# Nanobody substitutions against a phage replication initiation protein

The target is a phage replication initiation protein of the NGO0469 family, from Flavonifractor plautii; the binder is a nanobody, and each chain is numbered sequentially as shown.

Target sequence: APIEPGAYPARCVGVVDLGIQHNDYNNKDQEKVRLIFELPTERVQGDGEDKPRWLSKPYTASLHEKSTLRHDLDAWRGKPFTKEELAGFDLANVINAPCLLTVVNQESKNGGTYSKIAGISKPMKGMDVPPLENEPIQ

Starting nanobody: QVQLVESGGGLVQPGRSLRLSCAASGYSIRLTFAAWYRQAPGKQRELVASIDVFDRTWYADSVKGRFTISRDNGKNTVYLQMNSLKPEDTAVYYCNVGDKVYWGQGTQVTVSS

Folding the sequences together gives this model.
């Protein structure tokens, strides 16, 4: 079920390599990655347990300055990364980093509504994001 | 190849301070996750403080306001400044870098009333 649109504290719980995928829109093969976030304030029931909701966002696996991934990383940090900082940067290093997620509802063409991550930014001043409840995924 | 060398532990009276250091070799701590855990006898290891890739810090409620995690990229070293120490802080403190990937051998902190 979708959650109410708004801003949510979260931590990255996973960075999953999706491999090379064909993009029919631009007829290119692109490496993809999915970042997974745990939202401690949004609870779901799983196997009789109260668990935090997860949301994810796929990206083309590119750190080019104009990429969506690069934009989100800079906003998450709260300032741009330099070229030197990104040389050899391991994206898995963002696991366990807290953030503020902007969540919106999006209607699918099949009539349903789902929650979508619209933005990732640094935590608000004074915000305490609890440690991950689940083991990280790589 | 990767080594974490912890130092700065010891026996201190309540209310005093200690600074723990974790010097890394063979692994750069720049733009990484680093943390301090502690384990008291008969208890499970617990996360005390962390500093993430973006230099955002987190502290357990029991130490918030008294402990400060930091890092010095030039010395490739992670620190834990421990102020206003209490007997409840007595534990072996472990340095972790790479989010549970690399661990030090631990340093004993004993706060004796």
């Amino acid at each position: 079920a979708p959650i109410e649109p708004g801003a949510y504290p979260a931590r990255c719980v996973g960075v999953v390599d999706l491999g090379i995928q064909h993009n029919d829109y631009n007829n290119k093969d692109q490496e993809k990655v999915r970042l997974i976030f745990e939202l401690p304030t949004e609870r779901v029931q799983g196997d009789g347990e109260d668990k935090p909701r997860w949301l994810s966002k796929p990206y083309t696996a590119s750190l080019h300055e104009k990429s969506t991934l690069r934009h989100d990383l800079d906003a998450w940090r709260g300032k741009p990364f330099t070229k030197e900082e990104l040389a050899g940067f391991d994206l898995a290093n963002v696991i366990n980093a807290p953030c503020l997620l902007t969540v919106v509802n999006q209607e699918s063409k099949n009539g349903g509504t789902y929650s979508k991550i619209a933005g990732i930014s640094k935590p608000m001043k004074g915000m305490d994001v609890p440690p991950l409840e689940n083991e990280p995924i790589q | 190849q990767v080594q974490l060398v912890e130092s700065g532990g010891g026996l201190v009276q309540p209310g005093r301070s200690l600074r723990l250091s974790c010097a890394a070799s063979g692994y750069s701590i720049r733009l990484t996750f680093a943390a301090w855990y502690r384990q008291a006898p008969g208890k499970q290891r617990e996360l005390v403080a962390s500093i993430d890739v973006f230099d955002r810090t987190w502290y357990a409620d029991s130490v918030k306001g008294r402990f400060t995690i930091s890092r010095d990229n030039g010395k490739n070293t992670v620190y834990l400044q421990m102020n206003s120490l209490k007997p409840e802080d007595t534990a072996v403190y472990y340095c972790n870098v790479g989010d549970k990937v690399y661990w030090g051998q631990g340093t004993q902190v004993t706060v004796s009333s």

Structures and binding outcomes alike are computed, not measured: each verdict reflects how a structure prediction model judged the interface.

## CDR1 and CDR2 at the helix and strand

We need a binder at least as good as the running best, called the template, which for now is the starting nanobody. Does the D52S variant, altered in CDR2, clear that bar?

Result: No, it is predicted to fall far short. In the template, the binder's D52 lies against A97 and P98 on a target strand. With S52 the model finds no binding arrangement it trusts. Serine is smaller and uncharged, but two nonpolar neighbours don't explain so large a loss. The template stays.

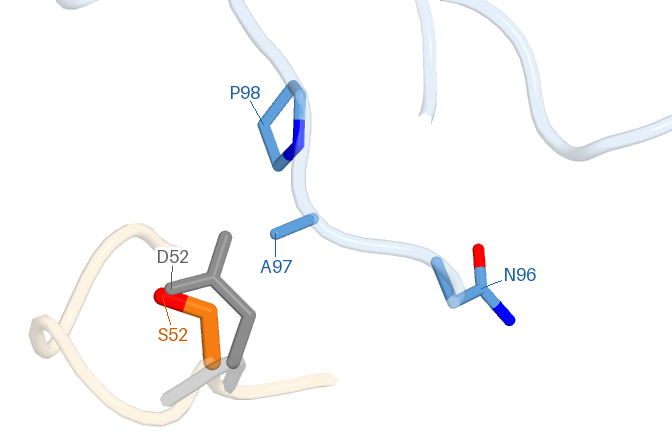
Close-up of D52S near target N96, A97 and P98, with the variant laid onto the earlier pose; old side chain gray, new one orange, target residues blue. The close-ups each come from a single predicted structure, whose polar contacts are dashed; only those that persist from model to model count as bonds in the text.

Claim: the R30Y/F33T/F54D/R56M variant, changed in CDR1 and CDR2, and the template bind the target about equally. True or false?

Result: False; the variant is predicted to bind worse. The template's F54 packs among target W76, R77, F81 and A97, F33 touches N96, and R56 hydrogen-bonds to the backbone of R77. The variant is modelled in a different pose: D54 pairs with target R53, Y30 rests on V44, G46 and K51, M56 meets G112, and T33 has no lasting contact. The new salt bridge evidently doesn't compensate, but four substitutions came together and none can be singled out. The template is unchanged.

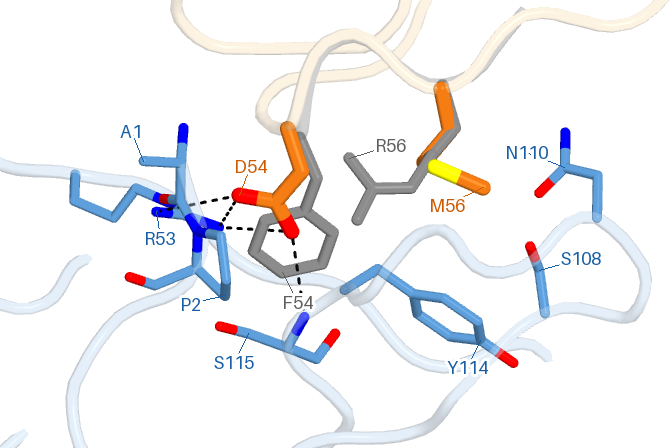
Close-up of F54D and R56M near target A1, R53, Y114 and S115, with the old binder laid onto the new pose.

What does T32V, in CDR1, do to the binder's affinity for the target?

Result: It is predicted to lower it. T32 only grazes target N93, and the variant gives no dependable pose. Valine is close to threonine in size but lacks its hydroxyl, so lost polarity beside N93 may matter, though so light a contact is thin evidence. T32 is kept.

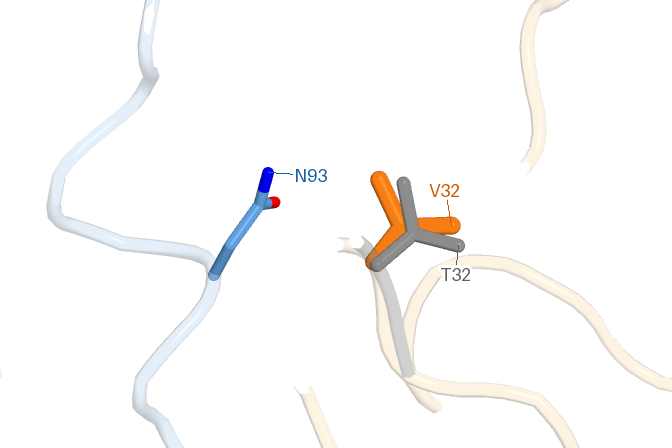
Close-up of T32V near target N93, with the variant laid onto the earlier pose.

Say we engineered T32I/D52Y/F54P/K100S into the template, spanning all three CDRs. Gain, loss, or no real change in binding?

Result: Loss, and a large one by prediction. The template's F54 sits in its mostly hydrophobic site, and K100, in CDR3, forms a salt bridge with target E135. Serine cannot carry that charge, and proline lacks phenylalanine's aromatic ring. The model no longer places the binder with confidence, and the four effects cannot be separated. None is carried forward.

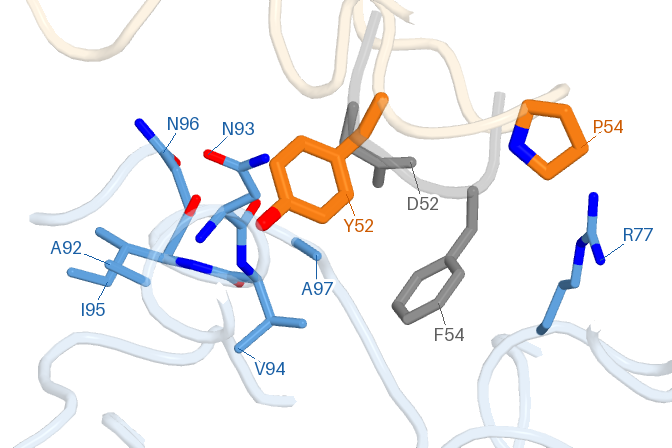
Close-up of D52Y and F54P near target R77, V94, N96 and A97, with the variant laid onto the earlier pose.

We again need a binder that at least equals the template. Does the L31P variant, altered in CDR1, manage it?

Result: No, it is predicted to be far worse. The template's L31 packs on target F81, E85 and F89, while its backbone hydrogen-bonds to N93. Proline is smaller and stiffens the backbone, which probably puts both interactions at risk; no reliable pose emerges. L31 remains.

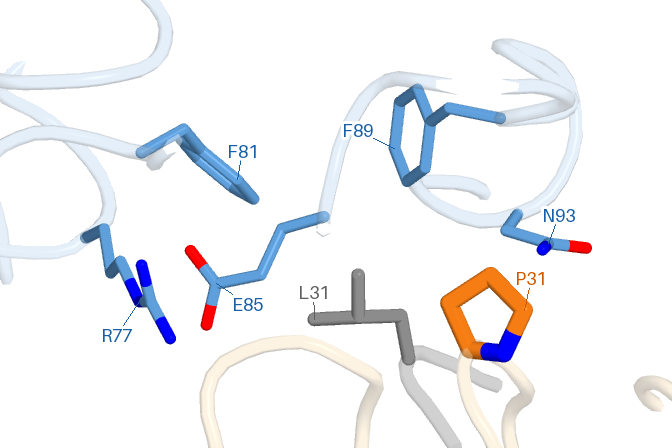
Close-up of L31P near target F81, E85, F89 and N93, with the variant laid onto the earlier pose.

## CDR3 beside the strand

Claim: the G98N/D99N variant, with two neighbouring CDR3 substitutions, binds about as well as the template. True or false?

Result: False; the variant is predicted to bind better. Before, G98 has no steady contact and D99 lies against target N96. Afterwards, N99 hydrogen-bonds to N96 and to the backbone of I95, while N98 just grazes N93. A neutral amide seems to suit this polar stretch better than a charged acid, though the two substitutions were not tested apart. Both join the template.

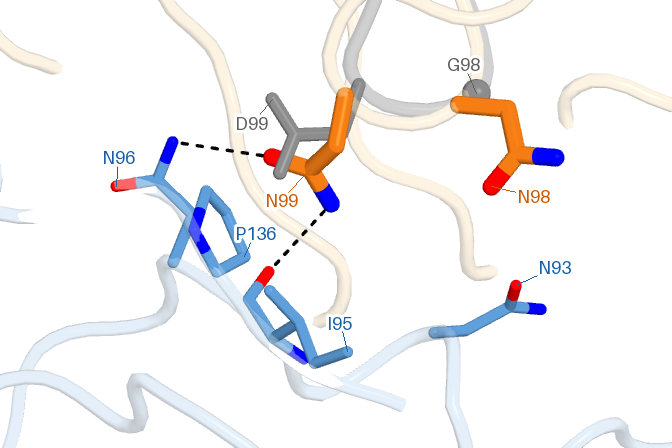
Close-up of D99N and G98N near target N93, I95 and N96.

## CDR1 and CDR2 in combination

What does T32I/F33S/R56V/W58Y do to the new template's affinity?

Result: It is predicted to lower it greatly. F33 touches target N96, R56 hydrogen-bonds to the backbone of W76 and R77, and W58, also in CDR2, packs on P131 and hydrogen-bonds to D128. Valine cannot replace arginine's side-chain hydrogen bonds, but the variant has no trustworthy pose, and the damage cannot be pinned on one position. The template holds.

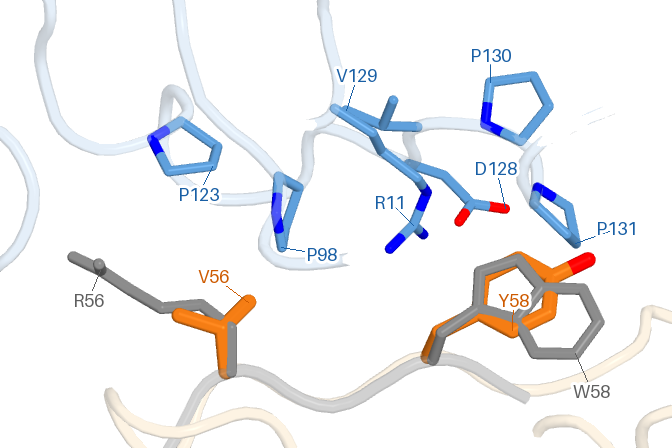
Close-up of R56V and W58Y near target P98, P123, D128 and P131.

Say we engineered L31I/T32V/F33Y/D52S into the template. Gain, loss, or no real change?

Result: Loss, again predicted to be large. The substitutions look mild: isoleucine is as greasy as leucine, and tyrosine stays aromatic. Yet the model cannot settle the complex. The old contacts, L31 with F81, E85 and F89, F33 with N96, and D52 with A97 and P98, don't show which change is responsible. Nothing is carried forward.

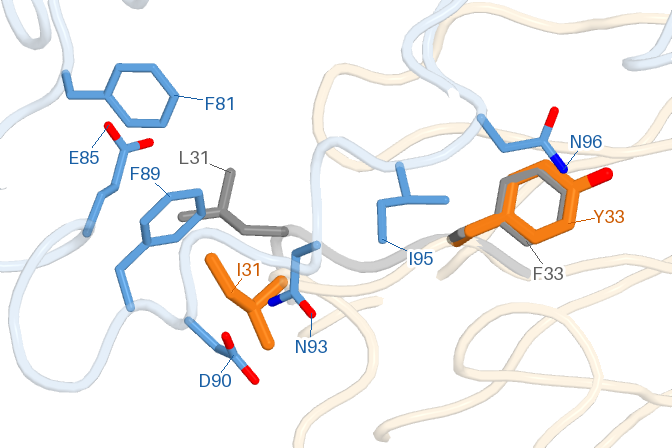
Close-up of L31I and F33Y near target F81, E85, F89 and N96, with the variant laid onto the earlier pose.

Is the Y27E/D52Y variant, with one substitution in CDR1 and one in CDR2, at least as good as the template?

Result: No, the prediction puts it far behind. Y27 barely reaches target N93, while D52 lies against A97 and P98. The variant has no convincing pose. One substitution adds an acid and the other replaces one with a bulky aromatic, and the contacts don't reveal which does the harm. The template stands.

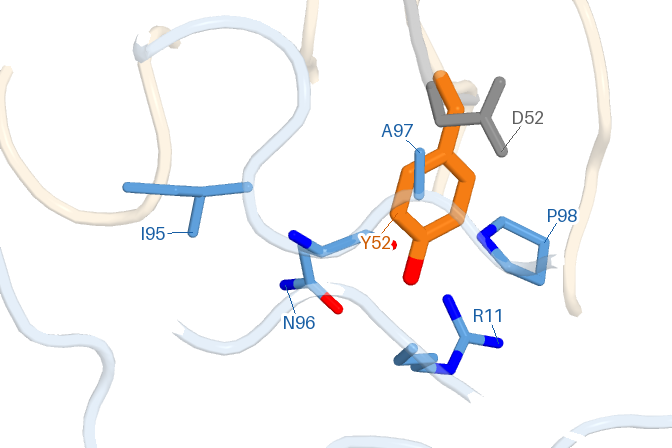
Close-up of D52Y near target N96, A97 and P98, with the variant laid onto the earlier pose.

Claim: F54D, a single CDR2 substitution, leaves binding about equal to the template's. True or false?

Result: False; the variant is predicted to bind far worse. F54 packs on target W76, R77, F81 and A97. Aspartate is small and charged, a poor stand-in for an aromatic ring among W76 and F81, which probably explains why no credible pose survives. F54 stays.

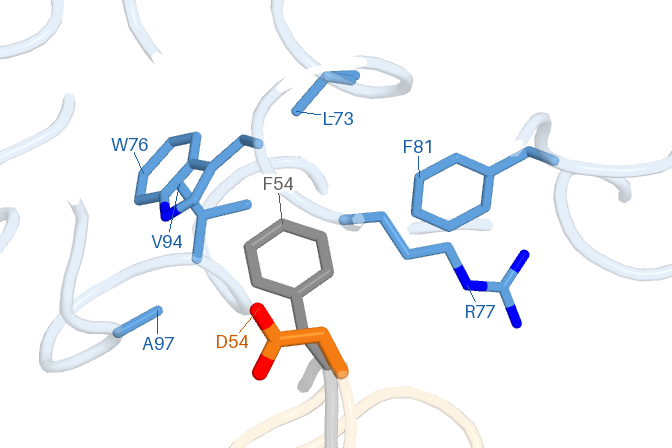
Close-up of F54D near target W76, R77, F81 and A97, with the variant laid onto the earlier pose.

## CDR2 around position 53

What does V53A, in CDR2, do to the binder's affinity?

Result: It is predicted to raise it. V53 packs on target F89, N93 and V94; A53 only skims N93, so contact is lost at the position itself. Meanwhile, the neighbouring F54 gains packing on V94. The smaller side chain may make room for that, but this is an inference. A53 joins the template.

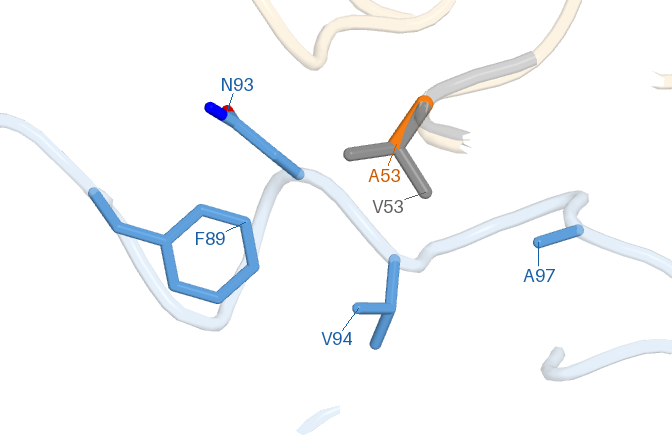
Close-up of V53A near target F89, N93 and V94.

Say we engineered Y27H/D52V/A53T/R56E into this template. Gain, loss, or no real change?

Result: Loss, predicted to be large. The template's R56 hydrogen-bonds to the backbone of W76 and R77 and packs on P98, K122 and P123; D52 touches A97 and P98. R56E reverses a charge and A53T restores bulk, but with four substitutions and no firm pose, neither can be blamed. The template is unchanged.

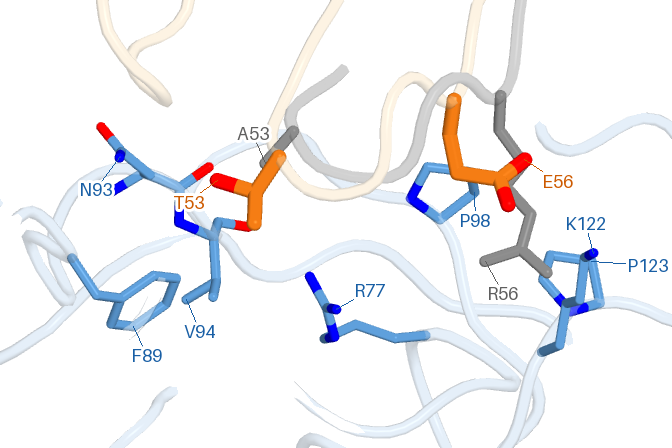
Close-up of R56E and A53T near target R77, N93, P98 and K122.

## The CDR3 lysine

Can the K100G variant, altered in CDR3, at least match the template?

Result: No, it is predicted to fall short. K100 forms a salt bridge with target E135, whereas G100 has no steady contact. Losing a positive charge opposite an acid is the likely reason. K100 is kept.

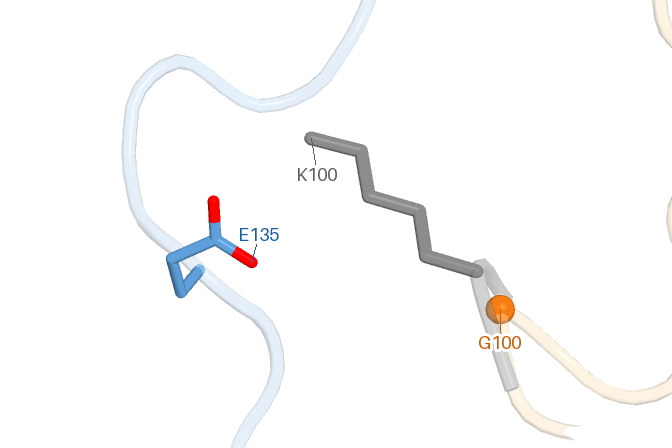
Close-up of K100G near target E135.

## CDR1 and CDR2 against N93 and P98

Claim: the I29V/F33P/D52S/R56S variant and the template bind about equally. True or false?

Result: False; the variant is predicted to bind better. R56's hydrogen bonds to W76 and R77 disappear, and S56 touches only P98. S52 keeps A97 but not P98, P33 moves from N96 to N93, and V29, like I29, has no steady contact. Elsewhere, T32 gains a hydrogen bond to N93, A53 packs on N93, and F54 trades A97 for F89. Closer engagement of N93 may contribute, but the credit belongs to the set. All four join the template.

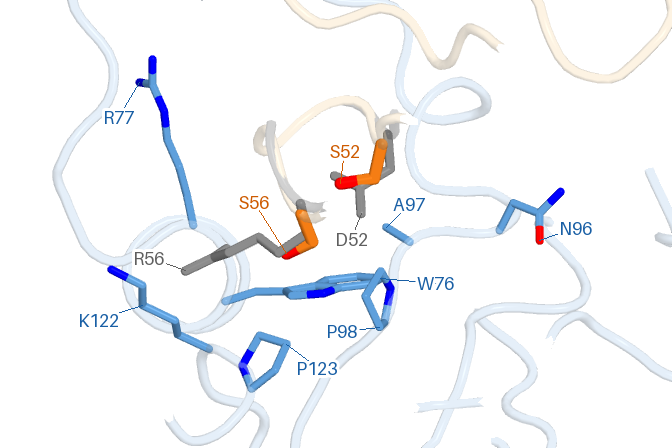
Close-up of R56S and D52S near target W76, R77, A97 and P98.

What does F54V/S56G, a pair of CDR2 substitutions, do to affinity?

Result: It is predicted to lower it sharply. F54 now packs on target W76, R77, F81, F89 and V94, and S56 on P98. Valine is nonpolar but smaller and not aromatic, so it probably fills this site poorly; S56G may also contribute. No dependable pose results, and the template stays.

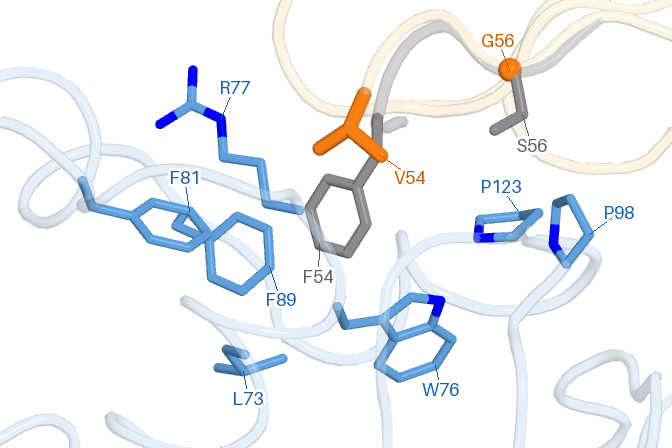
Close-up of F54V and S56G near target W76, F81, F89 and P98, with the variant laid onto the earlier pose.

Say we engineered L31G into the template's CDR1. Gain, loss, or no real change?

Result: Loss, by prediction. G31 keeps the backbone hydrogen bond to N93 but loses the packing on F81, E85 and F89. T32 also loses its hydrogen bond to N93, and F54 its contact with F89. The missing side chain is the likely cause, so L31 is retained.

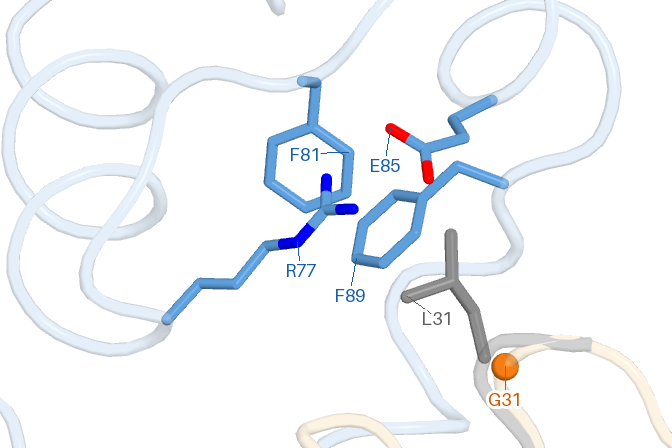
Close-up of L31G near target F81, E85 and F89.

Does the S56K variant, altered in CDR2, do at least as well as the template?

Result: No, it is predicted to be far worse. S56 makes a small contact with P98; with K56 the model has no pose it trusts. Lysine is long and positively charged, but so was the arginine in earlier templates, so neither trait alone explains the loss. S56 stays.

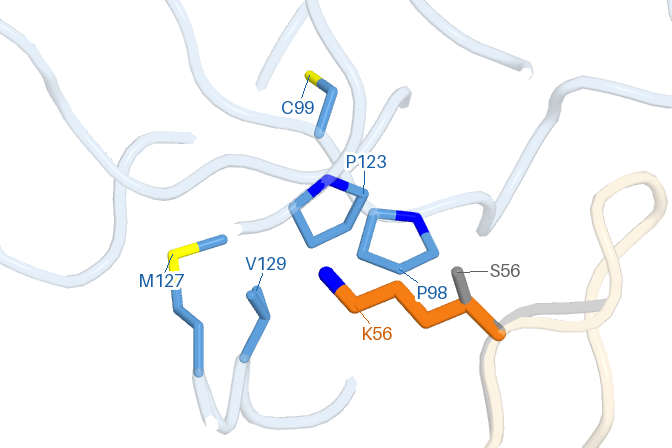
Close-up of S56K near target P98, P123 and V129, with the variant laid onto the earlier pose.

## The resulting design

The best design is the I29V/F33P/D52S/R56S variant, which also carries G98N/D99N and V53A. It is predicted to bind far better than the starting nanobody.

Final nanobody: QVQLVESGGGLVQPGRSLRLSCAASGYSVRLTPAAWYRQAPGKQRELVASISAFDSTWYADSVKGRFTISRDNGKNTVYLQMNSLKPEDTAVYYCNVNNKVYWGQGTQVTVSS

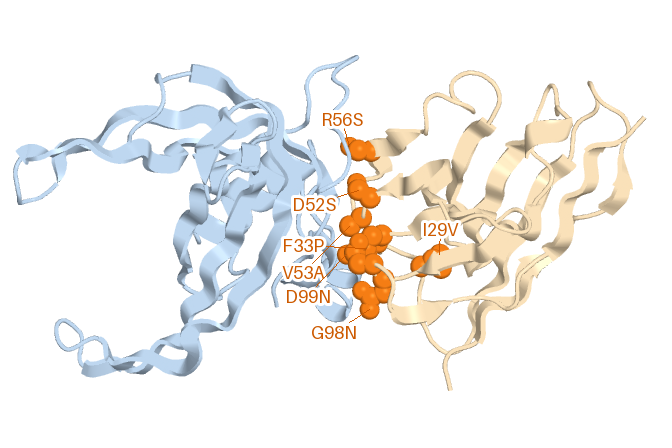
The whole final complex, target pale blue and binder pale orange, with side chains that differ from the start as orange spheres.

## What this target wants from a binder

The predictions favor a large aromatic at binder position 54, set among target W76, R77, F81, F89 and V94. Aspartate alone fails there, and valine and proline fail in company. Position 31 favors leucine against F81, E85 and F89: glycine and proline each lose, and isoleucine loses within a group.

At position 32, threonine's polarity suits N93; valine alone is worse. In CDR3, the predictions favor a positive charge at 100 to meet E135, and asparagine at 99 beside I95 and N96, though that gain came jointly with N98.

Small is favored at 53, where alanine beats valine. Positions 33, 52 and 56 depend on context: P33, S52 and S56 arrive together in a better design, yet S52 alone hurts the starting one, and K56 hurts the final one. W58 on P131 and K64, paired with D128, are worth keeping, though K64 was never varied and W58 only within a group.

Above all, the predictions advise against putting a charge in the aromatic site, trimming L31 or giving up the lysine opposite E135.